# Nanobody variants against 50S ribosomal protein L7ae

Target, 50S ribosomal protein L7ae: MSSSGNSSPSKNSFLPPKSRRRMRMTNKALSNLGMAMRAGKVITGDETVLKAVRQGKARLVLVAADASDNTKKKYRDKCSSYGVPLAEAFTRDSLGQALGKEERVIVAITDSGFANMIRGQLSQNTEVEYID

Starting nanobody (VHH): QVQLQESGGGLVQAGGSLRLSCAASGSTFSKYYMGWYRQAPGKLRELVAAITSSGTTAYADSVKGRFTISRDNAKNTVYLQMNSLKAEDTAVYYCNADRFRGGRFHEYWGQGTQVTVSS

A model of the two together, with the target as the first chain:
Amino acid sequence: MSSSGNSSPSKNSFLPPKSRRRMRMTNKALSNLGMAMRAGKVITGDETVLKAVRQGKARLVLVAADASDNTKKKYRDKCSSYGVPLAEAFTRDSLGQALGKEERVIVAITDSGFANMIRGQLSQNTEVEYID
Amino acid sequence: QVQLQESGGGLVQAGGSLRLSCAASGSTFSKYYMGWYRQAPGKLRELVAAITSSGTTAYADSVKGRFTISRDNAKNTVYLQMNSLKAEDTAVYYCNADRFRGGRFHEYWGQGTQVTVSS
Repeated sequence: MSSSGNSSPSKNSFLPPKSRRRMRMTNKALSNLGMAMRAGKVITGDETVLKAVRQGKARLVLVAADASDNTKKKYRDKCSSYGVPLAEAFTRDSLGQALGKEERVIVAITDSGFANMIRGQLSQNTEVEYID
Repeated sequence: QVQLQESGGGLVQAGGSLRLSCAASGSTFSKYYMGWYRQAPGKLRELVAAITSSGTTAYADSVKGRFTISRDNAKNTVYLQMNSLKAEDTAVYYCNADRFRGGRFHEYWGQGTQVTVSS
């Protein structure tokens, strides 16, 4: 989704405003993810995230957009089953980097405040246009 | 509409302290994610401290243990207590209020306040 959405011809025809806003929201989302990690509100690792989803501790799950289709389906199905929001976003490298760690495929945010902000930033739905 | 006004910046010696305030006007302050960002010349604006509507706080590594963010919802004010200041903390500090509601961001920025740390 994110890779094909980034390269869509119709979305790219007015590239500077939408491209700058999308990059800006992606940077803000990664920054907030790093802050959530520093607050002790991020869980990583396949079994650990799945446990958090089942236990109702996960407020938002992020799956790397460059993860395999099977991996994405696994987490989509699990999160849907438990009513946990999921976003397929970033790369494994950028997720790891935001957390100060090596590559990460899957993370869960356990704080509702950070989760709401990050989810909104990833949706790229904003009322305010930012011009350089 | 939310308007943000920072205060408390200035010149301070290394090792000293400053307390920044950000007064918000408008409704529903308690629902906002509040952040302090800073931008030094030639550098990107960086988030240094955040406090969620639920009171969860977080800090960038460069300021952890020295800066404290807090909020007073009765006064519609967020604070940044900055202790043990270093030359590297010199920057314009910006208050940010943000809320995702109804599929839209309601984001506001202050004008910024200069903090200069002399050795």

The site lay mainly on two helical stretches of the target, R24 to A39 and G113 to Q124, bordered by loop residues including K41 and D111. It mixed hydrophobic side chains (M25, M35, F114, M117) with basic (R24, K28, R38, R119) and polar ones (N32, N116, Q121, Q124). Numbering is sequential along each chain and follows no antibody scheme.

All structures and binding outcomes here were computed, not measured. Each variant was compared with the parent sequence, meaning the best design up to that point. The starting nanobody could not be placed reliably on the target.

## T56H

T56H, in CDR2, decreased predicted affinity and was dropped. Neither the threonine nor the histidine form had a dependable binding geometry, so contacts could not explain the loss.

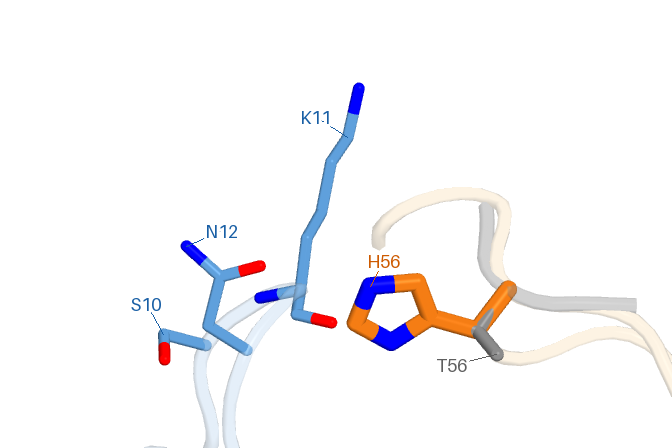
T56H near target S10, K11 and N12, with the old binder overlaid on the new pose, the old side chain gray, the new one orange and target residues blue. Dashes in these pictures mark polar contacts in a single prediction; the description keeps to bonds found in a majority of the models.

## A58V/F100G

A58V in CDR2 with F100G in CDR3 was expected to hurt binding, and the parent sequence stayed. The pair added a branched side chain and removed an aromatic ring, but the placement remained too uncertain to interpret either change.

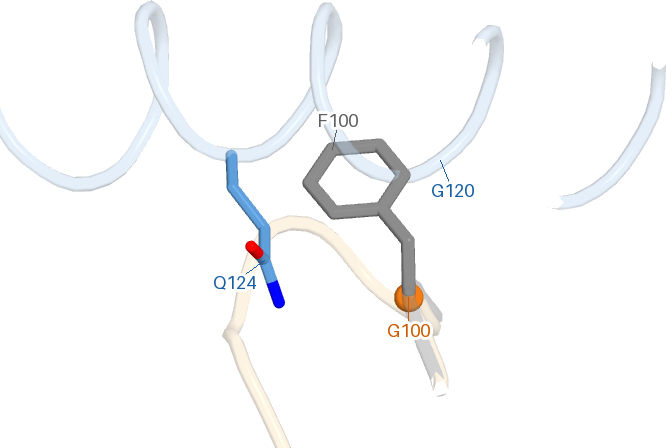
F100G near target G120 and Q124, with the old binder overlaid on the new pose.

## F100M/R104S

The CDR3 variant F100M/R104S was predicted to bind more weakly and was set aside. Exchanging a ring for a flexible chain while removing a positive charge still gave no trustworthy complex.

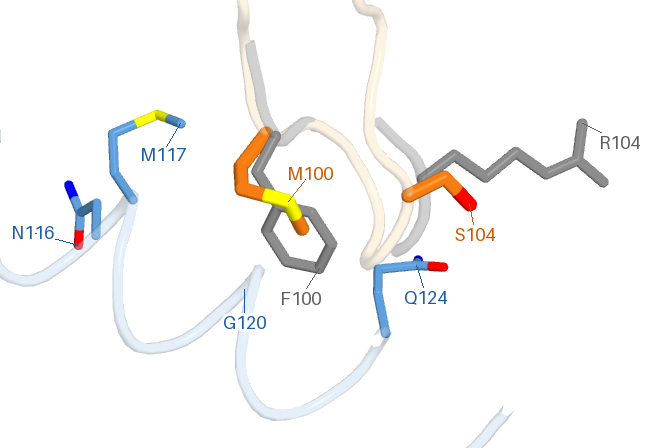
F100M/R104S near target N116, M117, G120 and Q124, with the binders superimposed.

## D98E/F100Y

D98E/F100Y, also in CDR3, brought a large predicted gain and became the parent sequence. The nanobody now had a well-defined position. Its E98 formed a salt bridge with target K28, lay against M117 and hydrogen-bonded to Q121. Binder Y100 rested along target N116, R119, G120 and S123, with a backbone hydrogen bond to N116.

Glutamate reaches one methylene farther than aspartate, and tyrosine offers a ring with a polar tip to a partly polar helix face. Either could have helped, but the changes were not tested separately.

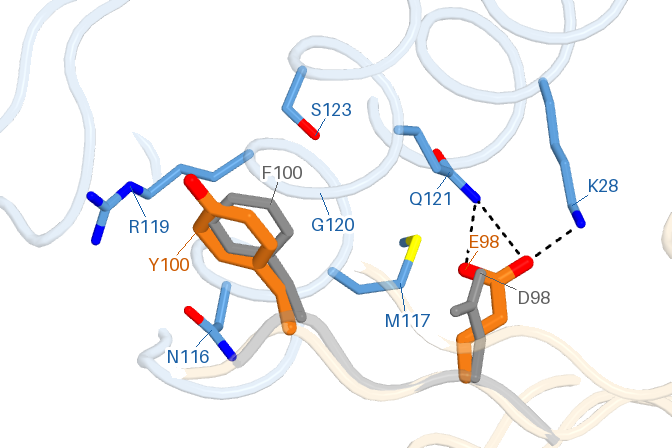
D98E/F100Y among target K28, N116, M117, R119 and Q121, with the binders superimposed.

## Y33F/F105N

Y33F in CDR1 with F105N in CDR3 left predicted affinity about the same and was not adopted. In a shifted pose, binder F33 lacked the tyrosine's hydrogen bond to target N32, but kept F114 and M117 and added G113. Binder N105 gave up the ring's contacts with target M25 and Q121 while gaining a hydrogen bond to Q124. These gains and losses may have offset each other.

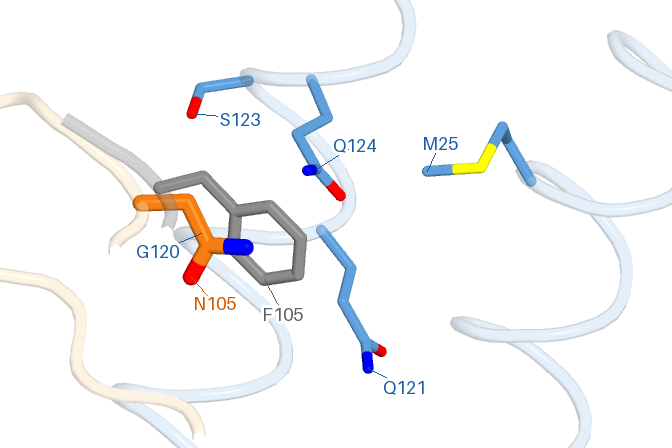
F105N beside target M25, G120, Q121 and Q124.

## Y33F/E98N/F105N

Y33F/E98N/F105N was expected to reduce affinity and was discarded. Binder N98 still touched target M117, but the salt bridge to K28 and hydrogen bond to Q121 were gone. As the nanobody moved, its Y37 left target K28 and its Y100 lost the backbone bond to target N116.

Only E98N separated this variant from the previous one, suggesting that a short, neutral amide suited this setting less well than glutamate.

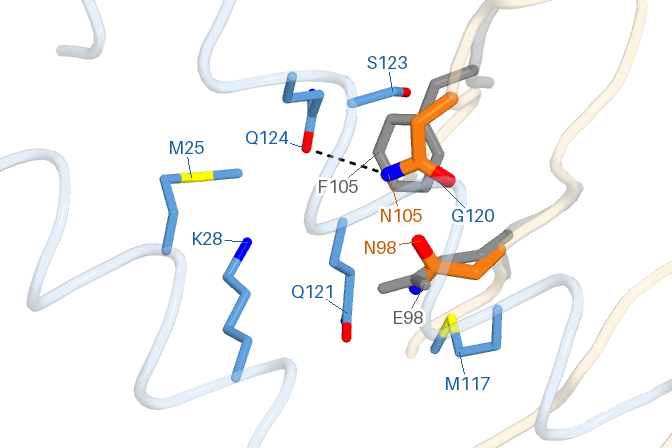
E98N and F105N with target M25, K28, M117, Q121 and Q124.

## F105Y

With F105Y, predicted affinity increased sharply, and the change was carried forward. Binder Y105 met the same target residues as phenylalanine had: M25, G120, Q121 and Q124. The pose shifted, but these contacts alone did not explain the gain. Plausibly, the ring covered the space left open by the target's glycine while the hydroxyl suited the polar surroundings.

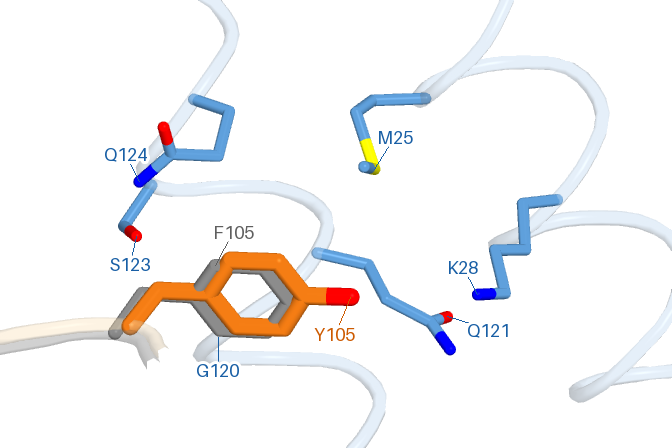
F105Y beside target M25, K28, G120, Q121 and Q124.

## Y33R/T57I

Y33R with the CDR2 change T57I caused a large predicted loss and was rejected. The nanobody could no longer be positioned reliably. In the parent sequence, Y33 had lain against target G113 and M117, while T57 only grazed target A39. A charged arginine may have been a poor match for that nonpolar patch, although T57I could also have contributed.

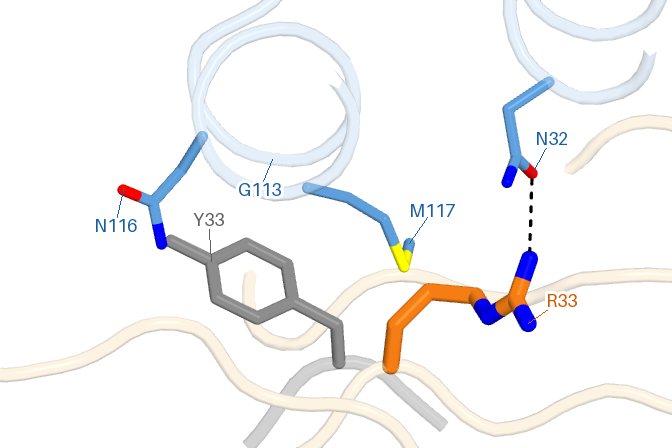
Y33R with target N32, G113, N116 and M117.

## T56V

T56V made no appreciable difference to predicted binding, so threonine stayed. Binder T56 had hydrogen-bonded to target D111, whereas valine, similar in shape but without a hydroxyl, only brushed target K41, D111 and F114. That hydrogen bond appeared to contribute little.

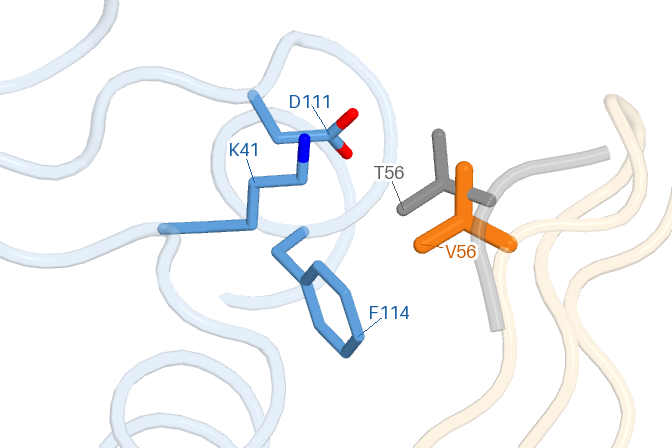
T56V beside target K41, D111 and F114.

## N96Y/E98L/Y100S

The CDR3 variant N96Y/E98L/Y100S was predicted to bind far more weakly and was dropped. Binder position 96 exchanged a faint contact with target K28 for a hydrogen bond to Q121. However, binder L98 kept only target M117, and the small S100 made no lasting contact.

The nanobody shifted, bringing its L44 onto target R24 and its R45 and W109 onto target M25, while its Y105 left target Q121. The new contacts apparently could not replace those lost from CDR3, though no single change could be blamed.

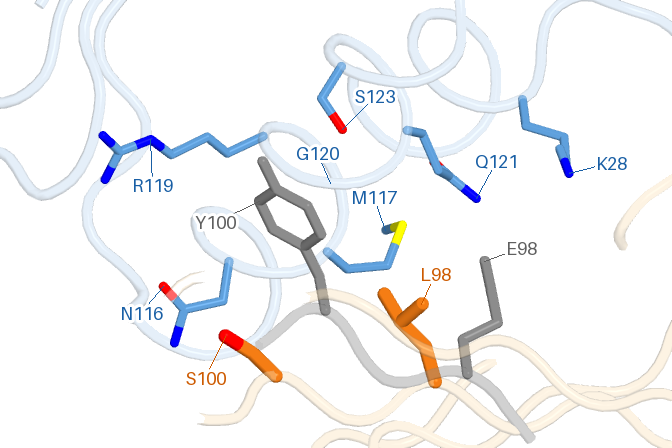
E98L and Y100S with target K28, N116, M117, R119 and Q121.

## Y105G

Predicted affinity decreased steeply with Y105G, and tyrosine was retained. Where the ring had spanned target M25, G120, Q121 and Q124, glycine scarcely reached Q124. In the altered pose, binder Y100 slid from target N116 toward Q121 and Q124, binder E98 left target M117, and binder T56 met target F114. The ring at 105 thus seemed both to supply contact surface and to hold CDR3 in register.

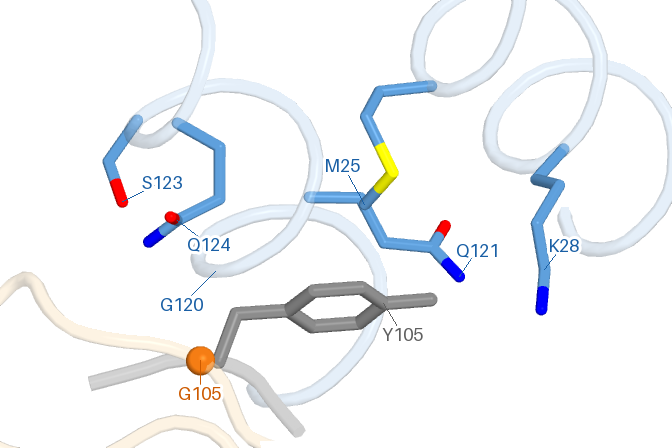
Y105G beside target M25, G120, Q121 and Q124.

## Y33F/S53D/S54G

Y33F/S53D/S54G was expected to enhance affinity and became the parent sequence. Binder F33 nestled against target N32 and F114 as well as G113 and M117, which tyrosine had already contacted. In CDR2, neither serine had made steady contact; D53 now lightly touched target G113, and G54 stayed clear. Binder T56 also gained contact with target K41.

A snugger fit of the more hydrophobic ring was a plausible cause, but the CDR2 changes may have helped by reshaping their loop.

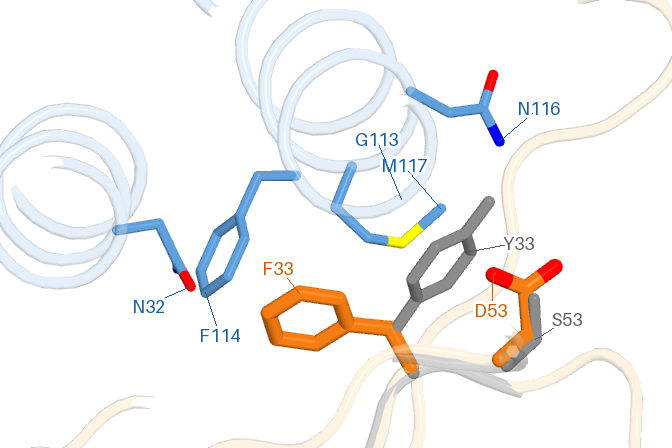
Y33F and S53D with target N32, G113, F114 and M117.

## A58V/E98Q

A58V/E98Q gave a predicted loss and was not kept. Binder V58 stayed on target M35 but traded F114 for R38. The uncharged Q98 kept target M117 and hydrogen-bonded to target N32, abandoning K28 and Q121.

The pose moved as well, adding CDR3 contacts with target K28, T126 and E127 while binder F33, T52 and T56 lost target N32, G113 and D111, respectively. Either the extra bulk or the lost charge might have driven this rearrangement.

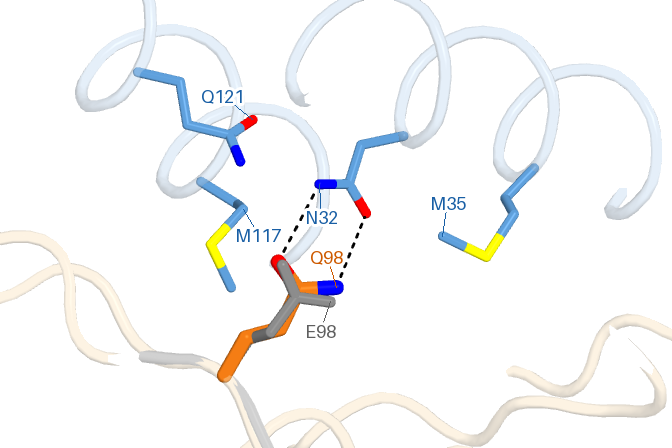
E98Q with target N32, M35, M117 and Q121, with the binders superimposed.

## F33I

F33I was expected to hurt binding, so phenylalanine remained. Isoleucine reached target G113 and M117 but not N32 or F114, and a new contact between binder Y37 and target K28 did not compensate. Hydrophobicity alone seemed insufficient here, with a broad, flat ring covering the patch better than a branched chain.

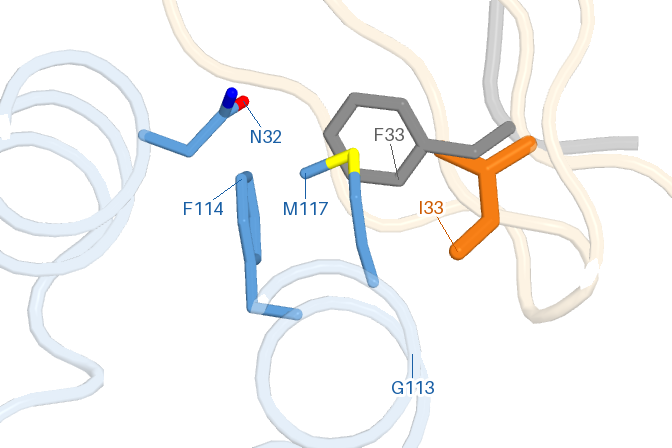
F33I beside target N32, G113, F114 and M117.

## E98G

Predicted affinity was essentially unchanged by E98G, and the parent sequence stood. Glycine lost the links to target K28 and Q121 and only skimmed M117. Binder N96 also lost its hydrogen bond to target K28, and binder Y100 its backbone bond to target N116 and its contact with S123.

In the shifted pose, binder Y105 reached target M117, which may have partly compensated. The contacts did not fully explain this tolerance, but the salt bridge was evidently dispensable in the model.

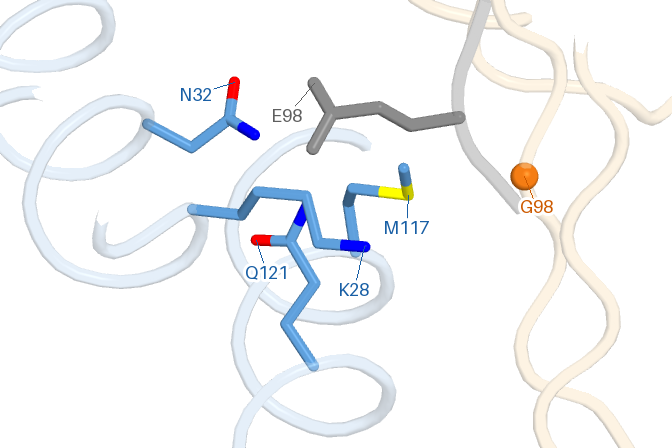
E98G with target K28, N32, M117 and Q121.

## Y105H

Y105H decreased predicted affinity and was discarded. Histidine stayed against target G120 and Q124 and hydrogen-bonded to the latter, but lost M25 and Q121. As the pose shifted, binder Y37 met target K28, binder N96 lost its bond to that lysine, and binder E107 lost its salt bridge with target R24. The smaller, more polar ring probably bridged the two helical stretches less well.

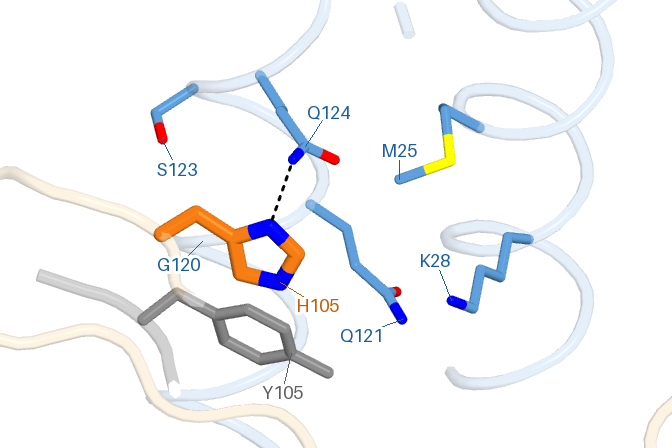
Y105H beside target M25, G120, Q121 and Q124.

## F33Y/E98M

The F33Y/E98M variant was predicted to bind more weakly and was not adopted. Both new side chains contacted only target M117. The bonds from binder N96 to target K28 and from binder E107 to target R24 also disappeared. Poorer ring contact, lost polar pairing or both could have accounted for the result.

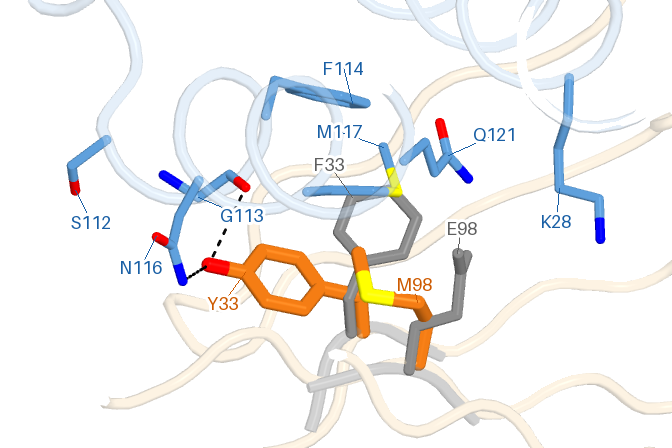
F33Y/E98M with target K28, G113, F114, M117 and Q121.

## T28S/E98N/Y105N

T28S/E98N/Y105N was expected to reduce affinity, leaving the parent sequence in place. Binder position 28, in CDR1, had no persistent target contact in either form. Binder N98 retained only target M117, while N105 touched target G120 and made a backbone hydrogen bond to Q124, losing M25 and Q121.

With the accompanying shift, binder F33 left target N32, and binder N96 and Y100 lost their hydrogen bonds. The CDR3 changes were the likelier cause, though neither was isolated.

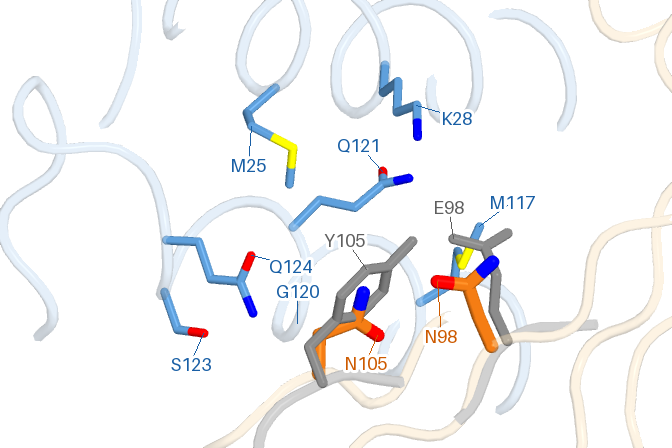
E98N and Y105N with target M25, K28, M117, G120 and Q124.

## The final design and what the target wants

The best design was Y33F/S53D/S54G/D98E/F100Y/F105Y, which had a confidently modelled interface and was predicted to bind far more tightly than the start.

Final sequence: QVQLQESGGGLVQAGGSLRLSCAASGSTFSKYFMGWYRQAPGKLRELVAAITDGGTTAYADSVKGRFTISRDNAKNTVYLQMNSLKAEDTAVYYCNAERYRGGRYHEYWGQGTQVTVSS

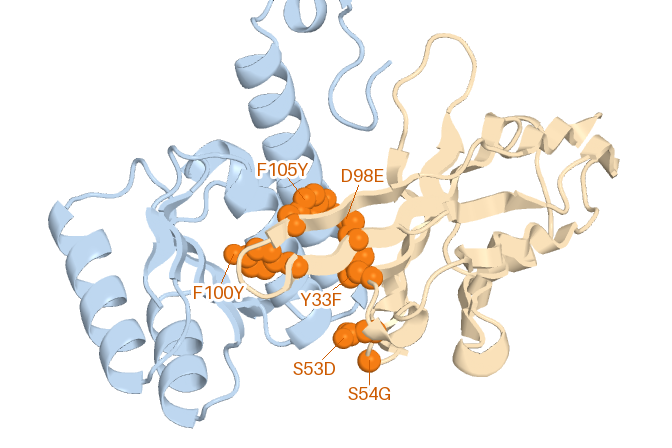
The final complex, with the target pale blue, the binder pale orange and side chains that differ from the start as orange spheres.

The predictions favored an interface built on aromatic side chains. Binder position 105 gave the clearest evidence: tyrosine, lying across target M25, G120, Q121 and Q124, outperformed phenylalanine, histidine and glycine. At binder 33, phenylalanine covered target N32, G113, F114 and M117 better than isoleucine. Binder Y100 followed the target helix from N116 to S123, although its contribution was never isolated.

Around these rings, acidic binder residues met the target's basic ones: E98 with K28, E107 with R24 and K28, and framework D61 with R38. Glutamate suited position 98, but glycine was tolerated, so charge there was not essential. Binder L47, T52, T56 and A58 together covered target M35, G113 and F114, with valine also acceptable at 56.

The predictions disfavored shrinking the ring at 105, replacing the ring at 33 with a branched chain, and combinations that placed arginine at 33, a nonaromatic residue at 100, or an amide, leucine or methionine at 98.